# A helical minibinder against a bacterial metal-sulfur cluster assembly factor

## The starting design

The starting design was a 63-residue minibinder modeled against a bacterial metal-sulfur cluster assembly factor, or possibly one domain of it.

Target: MSREMQLTPKVLRESVEAALARVVDPCSIATGVPISLPEMGLVERIEIDEGAVAVTLRLTSPICLQVGNIVSAVEERIGSIEGVTSARCEVNPAGEWLPTMMSTTAREELRRRRNERNLAVAPAAGIAR

Starting binder: SKELYRFVRKLIYEFAKNRPKKYKILERMKKSGSSPEIIDDYKDWMKDEKENFFKMIRKILNQ

A model of the two together, with the target as the first chain:
């Protein structure tokens, strides 16, 4: 029983995924809606080699002034996991994001937010189309 | 300032350069049989992205 491995590749991967779930996307169409990187479909790849973790992200927009903050947050959270010896995060500039990569819940929440925004400013008369 | 306008012009150029990629994705989704709901979401998201981008531009220029 003394040889129970708490840092098996499966356990470490689950810890990395849990850490990513705590990082909110500040630059997507989800600005102001707390949707995590995995739920937005922004995690392209997770590579784990012993204690070395490398995360590759994609973005929903080619222009994101918050990229450095996102990368730092990912590296900080993953680097704090016991057993991680290095944490790297980068964005794939050629990465394609598709709406189907979002969780159903995230997509529904974004649609609800858009509808609320439209109702708040919609004209009373429906002449404009 | 001159440096600010150059920075903004670069941002607009990069946004415009990337826009054809999104239209290609939209066409690919249509050809692959994506549901009308998902296609409409992507169209709406493209509009929101553009609106948010130019909101950001206006904020930069008003600083």
């Amino acid at each position: 029983m003394s040889r129970e491995m708490q840092l098996t590749p499966k356990v470490l991967r689950e810890s990395v995924e849990a850490a990513l779930a705590r990082v909110v996307d500040p630059c997507s169409i989800a600005t102001g809606v707390p949707i995590s990187l995995p739920e937005m479909g922004l995690v392209e790849r997770i590579e784990i080699d012993e204690g070395a973790v490398a995360v590759t992200l994609r973005l929903t927009s080619p222009i994101c002034l918050q990229v450095g903050n996102i990368v730092s947050a990912v590296e900080e959270r993953i680097g704090s996991i016991e057993g991680v010896t290095s944490a790297r995060c980068e964005v794939n500039p050629a990465g394609e994001w598709l709406p189907t990569m979002m969780s159903t819940t995230a997509r529904e929440e974004l649609r609800r937010r858009r509808n609320e925004r439209n109702l708040a400013v919609a004209p009373a008369a429906g002449i404009a189309r | 300032s001159k440096e600010l306008y150059r920075f903004v012009r670069k941002l607009i150029y990069e946004f415009a350069k990337n826009r054809p990629k999104k239209y290609k994705i939209l066409e690919r989704m249509k050809k692959s049989g994506s549901s009308p709901e998902i296609i409409d979401d992507y169209k709406d998201w493209m509009k929101d992205e553009k609106e948010n981008f130019f909101k950001m531009i206006r904020k930069i220029l008003n600083q």

All structures here were computed, so every effect on binding is a prediction rather than a measurement.

Two binder helices formed the interface. On helix 1, Leu11, Asn18 and Lys22 met the target loop running from Thr60 to Ile63, while Ile25, Arg28 and Met29 reached target Glu96, Leu98 and Pro99.

Helix 2 presented an acidic stripe of Glu37, Asp41, Asp44 and Asp48 to the target's helical Arg111, Arg114 and Arg117. Binder Ile38 and Tyr42 lay against target Thr100 and Pro99, and binder Trp45 against target Ile29, Thr60 and Trp97. Farther along the helix, Glu49 hydrogen-bonded to target Ser61, and Phe53 and Met56 covered target Ile63 and Leu65.

Each variant was built from the working design, the best so far, and compared with it. Substitutions always refer to the binder.

## The margins of the site

Phe7 to Tyr, on helix 1, left computed binding about level. Both rings only grazed target Leu65, so the added hydroxyl probably had little to act on. Binder Met29 lost its contact with target Pro99 at no evident cost. The starting sequence remained the working design.

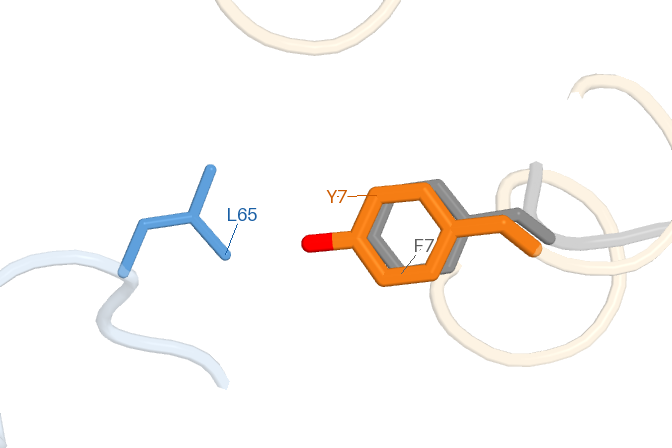
Phe7 to Tyr beside target Leu65, with the old side chain gray, the new one orange and target residues blue. Throughout, dashed lines are the polar contacts of just the one model drawn; the text goes by what most predictions agree on, which may be fewer bonds.

Computed binding held steady with Ile38 to Thr, on helix 2. Threonine kept the contact with target Thr100 and added a hydrogen bond to target Arg107. Binder Asp41 and Trp45 gained some packing, but Asp44 lost its salt bridge to target Arg114. These changes may have cancelled, and Ile38 was retained.

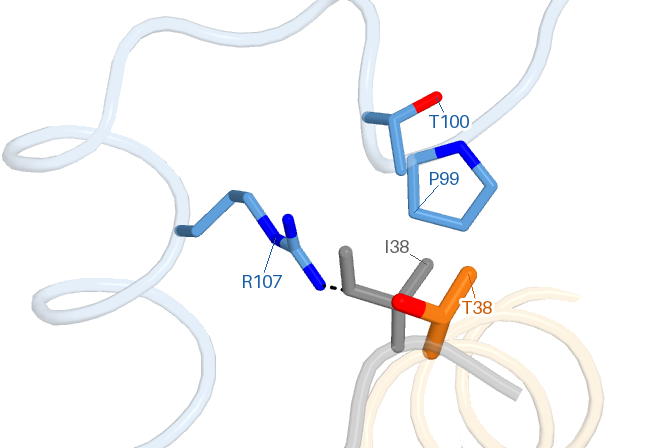
Ile38 to Thr with target Pro99, Thr100 and Arg107.

Glu14 to Lys, on helix 1, also made no clear difference to computed binding. Glutamate had just brushed target Ile63, whereas lysine lay against both Pro62 and Ile63. Binder Asp48 gained contact with target Arg114, while Ile25 and Met29 lost theirs with target Leu98 and Pro99. The position tolerated either charge, and lysine was not adopted.

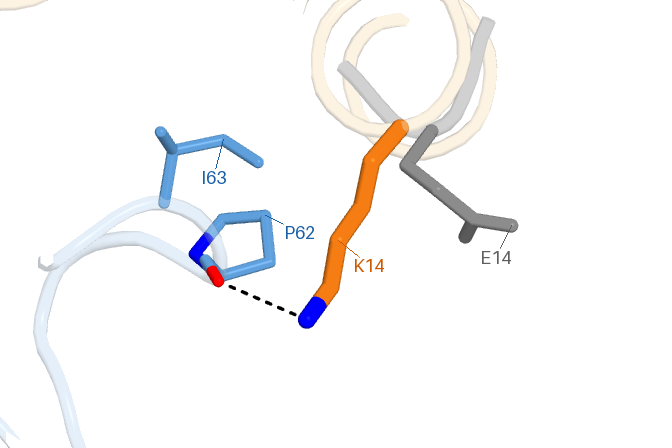
Glu14 to Lys next to target Pro62 and Ile63.

## Along helix 2

Asp44 to Glu together with Glu49 to Ser lowered computed binding. The original residues had supplied a salt bridge to target Arg114 and a hydrogen bond to target Ser61. Serine may have been too short to reach that loop, but the variant could not be placed reliably, and neither substitution could be blamed alone. Both were dropped.

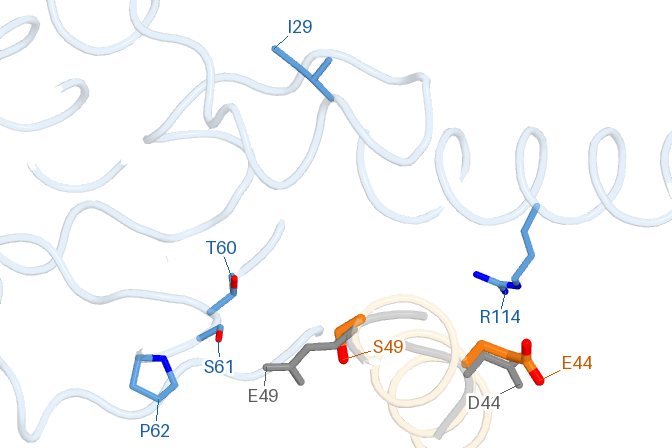
Asp44 to Glu and Glu49 to Ser, with target Ile29, Thr60, Ser61, Pro62 and Arg114.

With Met56 to Phe, computed binding went down. Methionine had rested against target Leu65, and the model found no dependable binding arrangement with phenylalanine. A rigid ring might fit poorly where a flexible chain could adapt, although there were no trustworthy new contacts to confirm this. Met56 stayed.

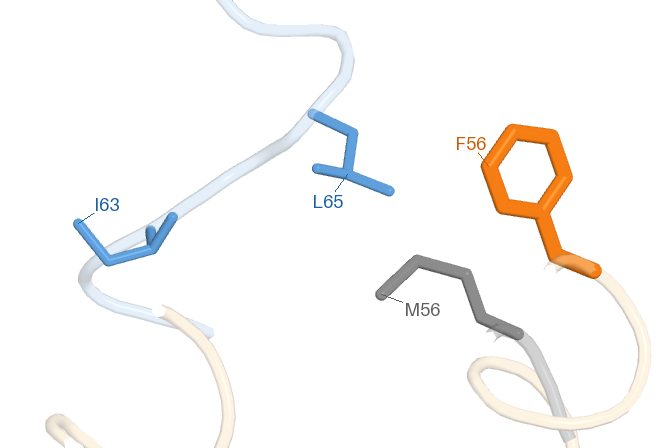
Met56 to Phe near target Ile63 and Leu65.

Pairing Tyr42 to Leu with Asp44 to Thr reduced computed binding. Leucine still touched target Pro99, and threonine still touched target Arg114 but could not form a salt bridge with it. Binder Asp41 and Trp45 gained packing, while Met29 lost some. The missing charge was a plausible cause, though the two effects were not separated. The pair was set aside.

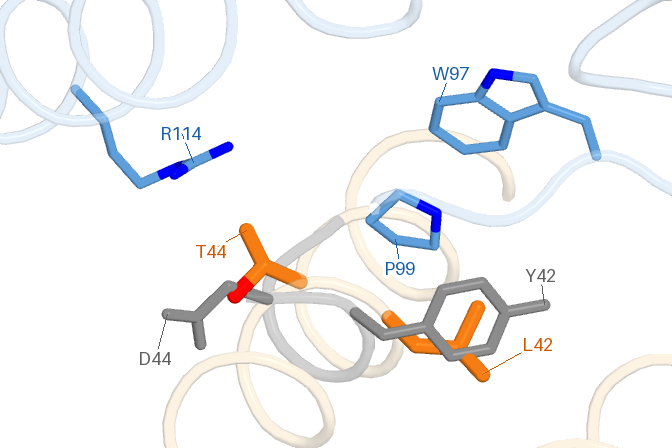
Tyr42 to Leu and Asp44 to Thr, with target Trp97, Pro99 and Arg114.

Combining Asp41 to Glu with Tyr42 to Gln raised computed binding. Asp41 had paired with target Arg111; the longer glutamate paired with Arg107 and also lay against Pro99. Gln42 only skimmed target Leu98 and Pro99, where tyrosine had sat firmly against the proline, and binder Trp45 now reached that proline too. Binder Met29 and Glu37 lost some packing, and Asp44 lost its salt bridge in this model.

Longer reach at position 41 and less bulk at 42 may have let the helix settle better, but the credit belonged to the pair. This variant became the working design.

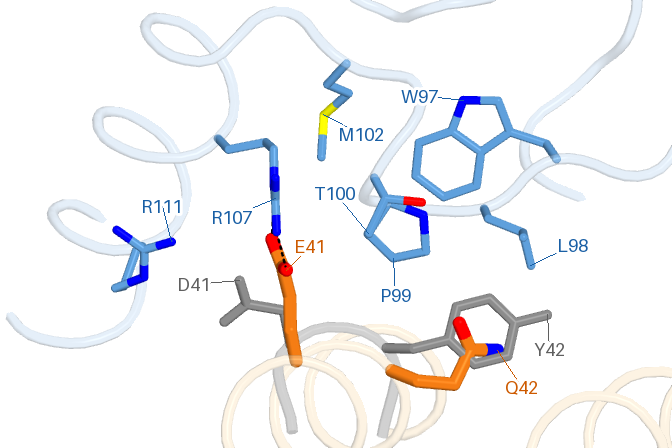
Asp41 to Glu and Tyr42 to Gln among target Trp97, Leu98, Pro99, Thr100, Met102, Arg107 and Arg111.

## The Pro62–Leu65 patch and the arginine helix

Computed binding fell when Leu11 to Phe was combined with Glu41 to Gln. On helix 1, phenylalanine met target Leu65 instead of Ile63. Neutral Gln41 lost the salt bridge and only brushed target Pro99, Thr100 and Arg107. Binder Asn52 gained contact with target Ala30, but Glu49 and Phe53 loosened from target Ser61 and Ile63. Either the bulkier ring or the lost charge could have been responsible, and neither was kept.

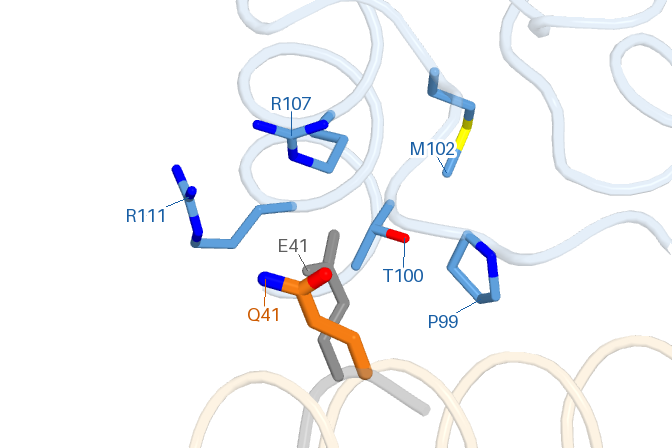
Glu41 to Gln with target Pro99, Thr100, Met102, Arg107 and Arg111.

Glu14 to Ile sent computed binding up. In the working design, glutamate had lain against target Ile63, and isoleucine did the same, so the list of partners did not explain the gain. A branched hydrocarbon probably suited this nonpolar neighbor better than the charged glutamate or lysine, whose ends are costly to shield from water. Ile14 was carried forward.

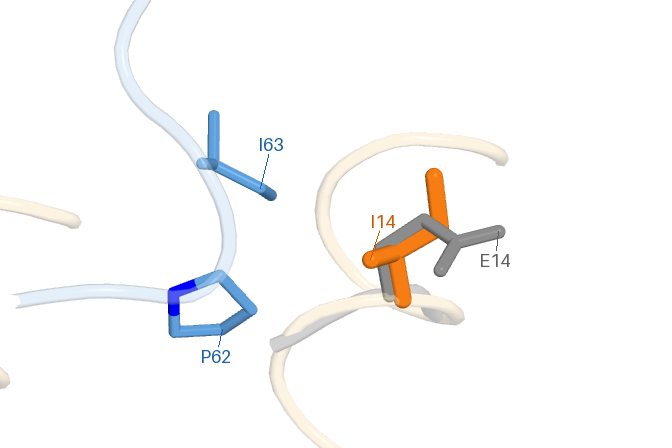
Glu14 to Ile beside target Pro62 and Ile63.

Glu41 to Lys, on helix 2, drove computed binding sharply down. In the model of the current working design, Glu41 bridged both target Arg107 and Arg111 while resting against Pro99. With lysine, the binder's placement became uncertain. A positive charge facing these arginines would be expected to turn attraction into repulsion. Glu41 was retained.

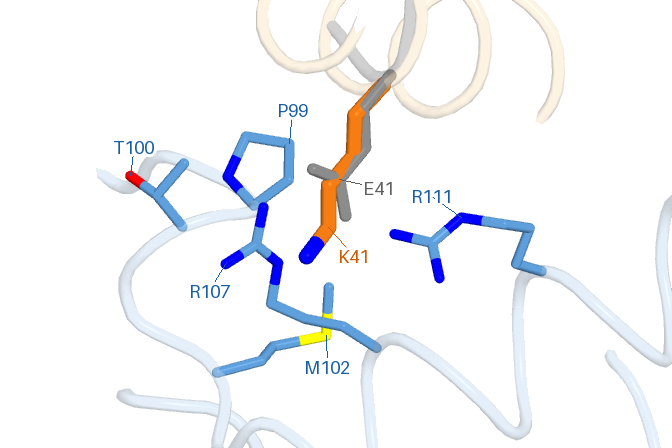
Glu41 to Lys, overlaid on the earlier design's pose, with target Pro99, Thr100, Met102, Arg107 and Arg111.

## Polar contacts across both helices

A large drop in computed binding followed Lys22 to Arg with Gln42 to Arg. Arg22 preserved the hydrogen bond to the backbone of target Thr60, and Arg42 exchanged glutamine's light contacts for a hydrogen bond to the backbone of target Trp97. However, binder Ile25 left target Leu98, and binder Glu49 lost its bond to target Ser61. The bulky arginines may have disturbed their neighbors, and the added positive charge may have suited this basic site poorly. Their separate effects were unknown, and both were discarded.

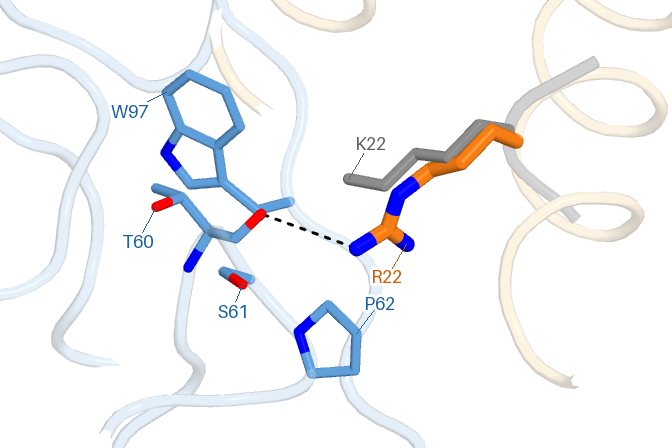
Lys22 to Arg with target Thr60, Ser61, Pro62 and Trp97.

Asp44 to Gln, on helix 2, brought computed binding down. Both side chains lay against target Arg114, so the contacts showed no obvious cause. Aspartate's salt bridge came and went between models, but its negative charge probably helped near the arginines even without close pairing. Asp44 stayed.

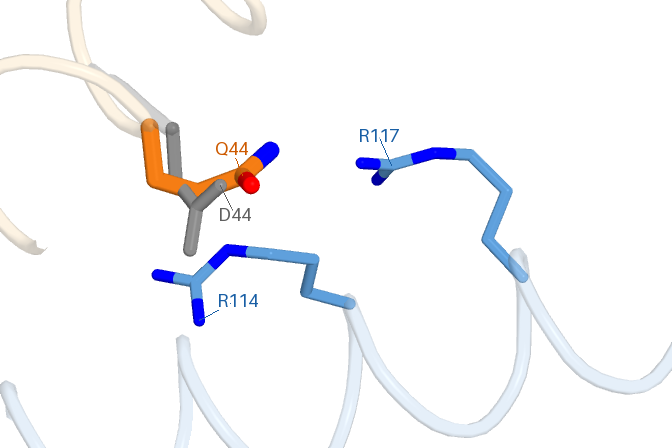
Asp44 to Gln facing target Arg114 and Arg117.

Computed binding declined with Asn18 to Leu, on helix 1. Leucine touched target Pro62 as asparagine had, and binder Met29 even gained a contact with target Leu98. The contacts left this loss unexplained. A more hydrophobic side chain was evidently not enough beside this proline, and Asn18 was kept.

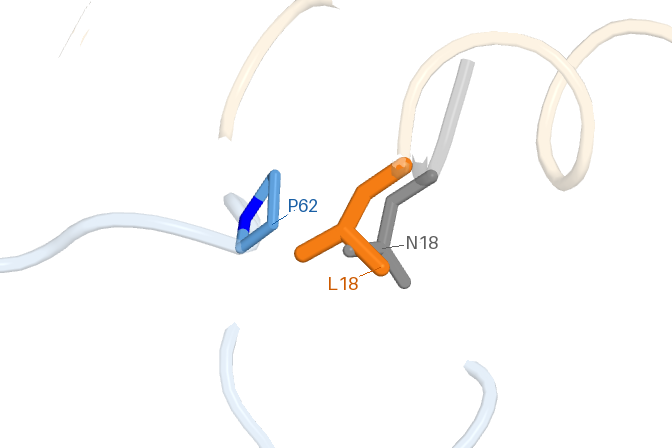
Asn18 to Leu against target Pro62.

Changing Glu49 to Asn, on helix 2, weakened computed binding. Glutamate had lain against target Ser61 and hydrogen-bonded to it, while the shorter, neutral asparagine scarcely reached it. Binder Lys22 also lost its bond to the backbone of target Thr60, suggesting that the two polar contacts supported each other. The working design was unchanged.

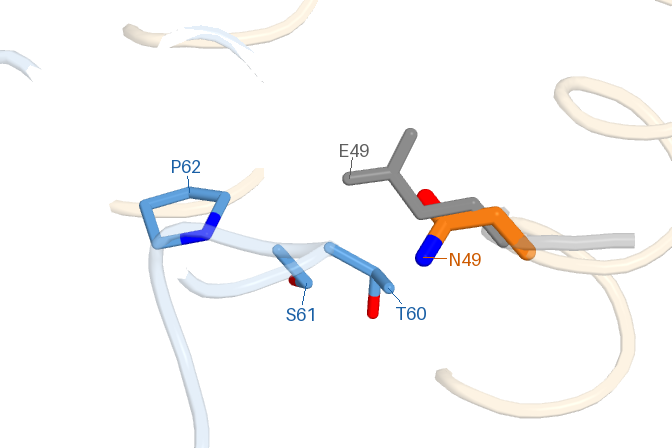
Glu49 to Asn beside target Thr60, Ser61 and Pro62.

## The middle of helix 2

Glu41 to Lys combined with Glu49 to Asp cut computed binding steeply. The glutamates had engaged target Arg107, Arg111 and Ser61, and the variant had no reliable placement. Lys41 alone had already produced a large predicted loss, so this result said little about the shorter acid at position 49. Neither substitution was adopted.

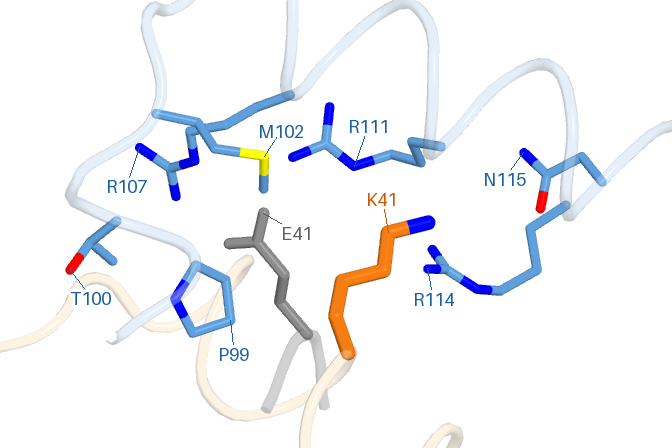
Glu41 to Lys, superimposed on the earlier design's pose, with target Pro99, Thr100, Met102, Arg107, Arg111, Arg114 and Asn115.

For Glu41 to Gln with Asp44 to Asn, computed binding went far down. Gln41 gave up the salt bridges to target Arg107 and Arg111, Asn44 lost persistent contact with the target, and binder Glu49 loosened from target Ser61. Because each amide closely resembled the acid it replaced, the result pointed to charge as the important property, without showing each position's share. Both acids were retained.

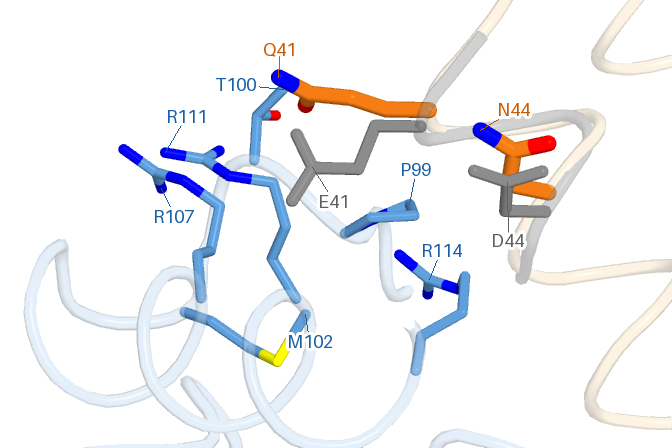
Glu41 to Gln and Asp44 to Asn, with target Pro99, Thr100, Met102, Arg107, Arg111 and Arg114.

Trp45 to Arg lowered computed binding greatly. In the working design, tryptophan had occupied a largely nonpolar surface formed by target Met40, Thr60, Trp97 and Pro99. The arginine variant could not be positioned with confidence. Burying a positive charge there, close to target Arg114, was probably unfavorable, and the substitution was rejected.

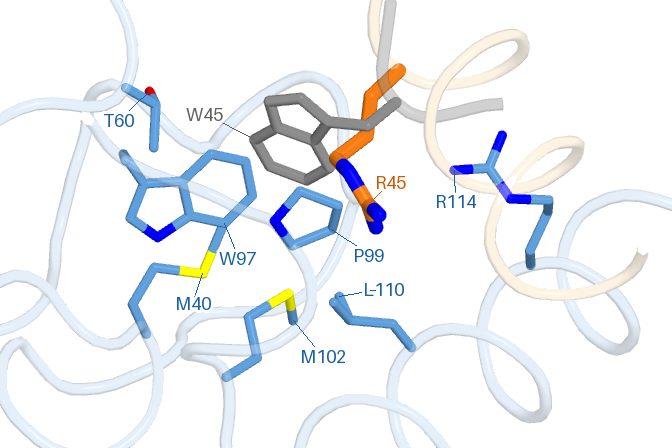
Trp45 to Arg among target Met40, Thr60, Trp97, Pro99, Met102, Leu110 and Arg114.

With Trp45 to Val, computed binding went up. Valine kept the contacts with target Trp97 and Pro99, gave up Met40 and Thr60, and met Ile29. Binder Asn52 now lay against target Ser28 and hydrogen-bonded to its backbone. The smaller side chain may have let helix 2 approach that loop more closely. Taken with the arginine result, this suggested that nonpolar character mattered more here than size. Val45 entered the working design.

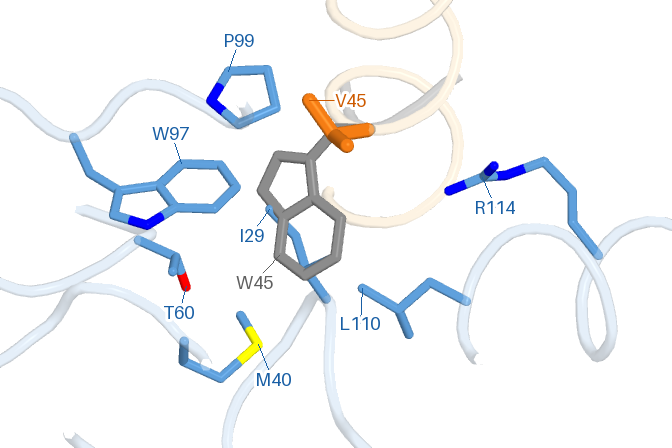
Trp45 to Val among target Ile29, Met40, Thr60, Trp97, Pro99, Leu110 and Arg114.

Glu49 to Ala decreased computed binding. Alanine made no lasting target contact, so the hydrogen bond to target Ser61 disappeared. As with asparagine, binder Lys22 also lost its bond to the backbone of target Thr60. This strengthened the inference that glutamate helped hold the lysine in place, and Glu49 stayed.

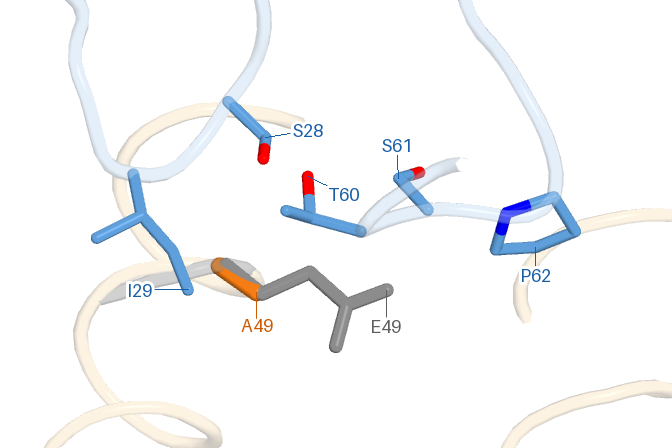
Glu49 to Ala with target Ser28, Ile29, Thr60, Ser61 and Pro62.

## The whole interface

The best design carried Glu14 to Ile, Asp41 to Glu, Tyr42 to Gln and Trp45 to Val. Its computed binding was far above that of the start, and its interface was predicted with confidence.

Final binder: SKELYRFVRKLIYIFAKNRPKKYKILERMKKSGSSPEIIDEQKDVMKDEKENFFKMIRKILNQ

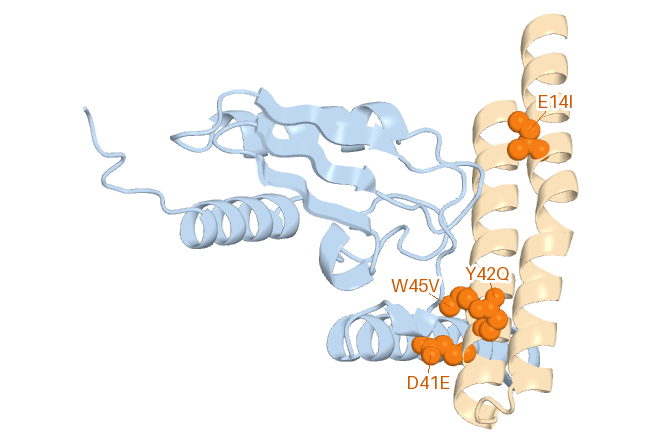
The final complex, with the target pale blue, the binder pale orange and side chains that differ from the start shown as orange spheres.

## What this target wanted from a binder

The predictions favored acids along helix 2, facing the target's arginines. In the final model, binder Glu41 paired with target Arg107 and Arg111, Asp44 with Arg114, Asp48 with Arg114 and Arg117, and Glu51 with Arg117. The evidence was strongest for positions 41 and 44, where every variant that removed a negative charge lost computed binding.

They also favored nonpolar side chains of modest size: binder Val45 against target Ile29, Trp97 and Pro99, and binder Ile14 and Met56 against target Ile63 and Leu65. Binder Leu11 and Phe53 completed the cover over Ile63, though neither was tested alone.

At the target's loops, the favored arrangement kept binder Glu49 bonded to target Ser61, Lys22 bonded to the Thr60 backbone and Asn18 beside Pro62, with Asn52 reaching the Ser28 backbone. Binder Ile25 and Arg28 held the edge at target Glu96 and Leu98 but were never varied.

The predictions argued against positive charge at binder positions 41 and 45, arginines at 22 and 42 together, neutral replacements for Glu41 or Asp44, and short neutral residues at 49. They also disfavored phenylalanine at 56 and leucine at 18, so extra bulk or hydrophobicity was no general route to better computed binding.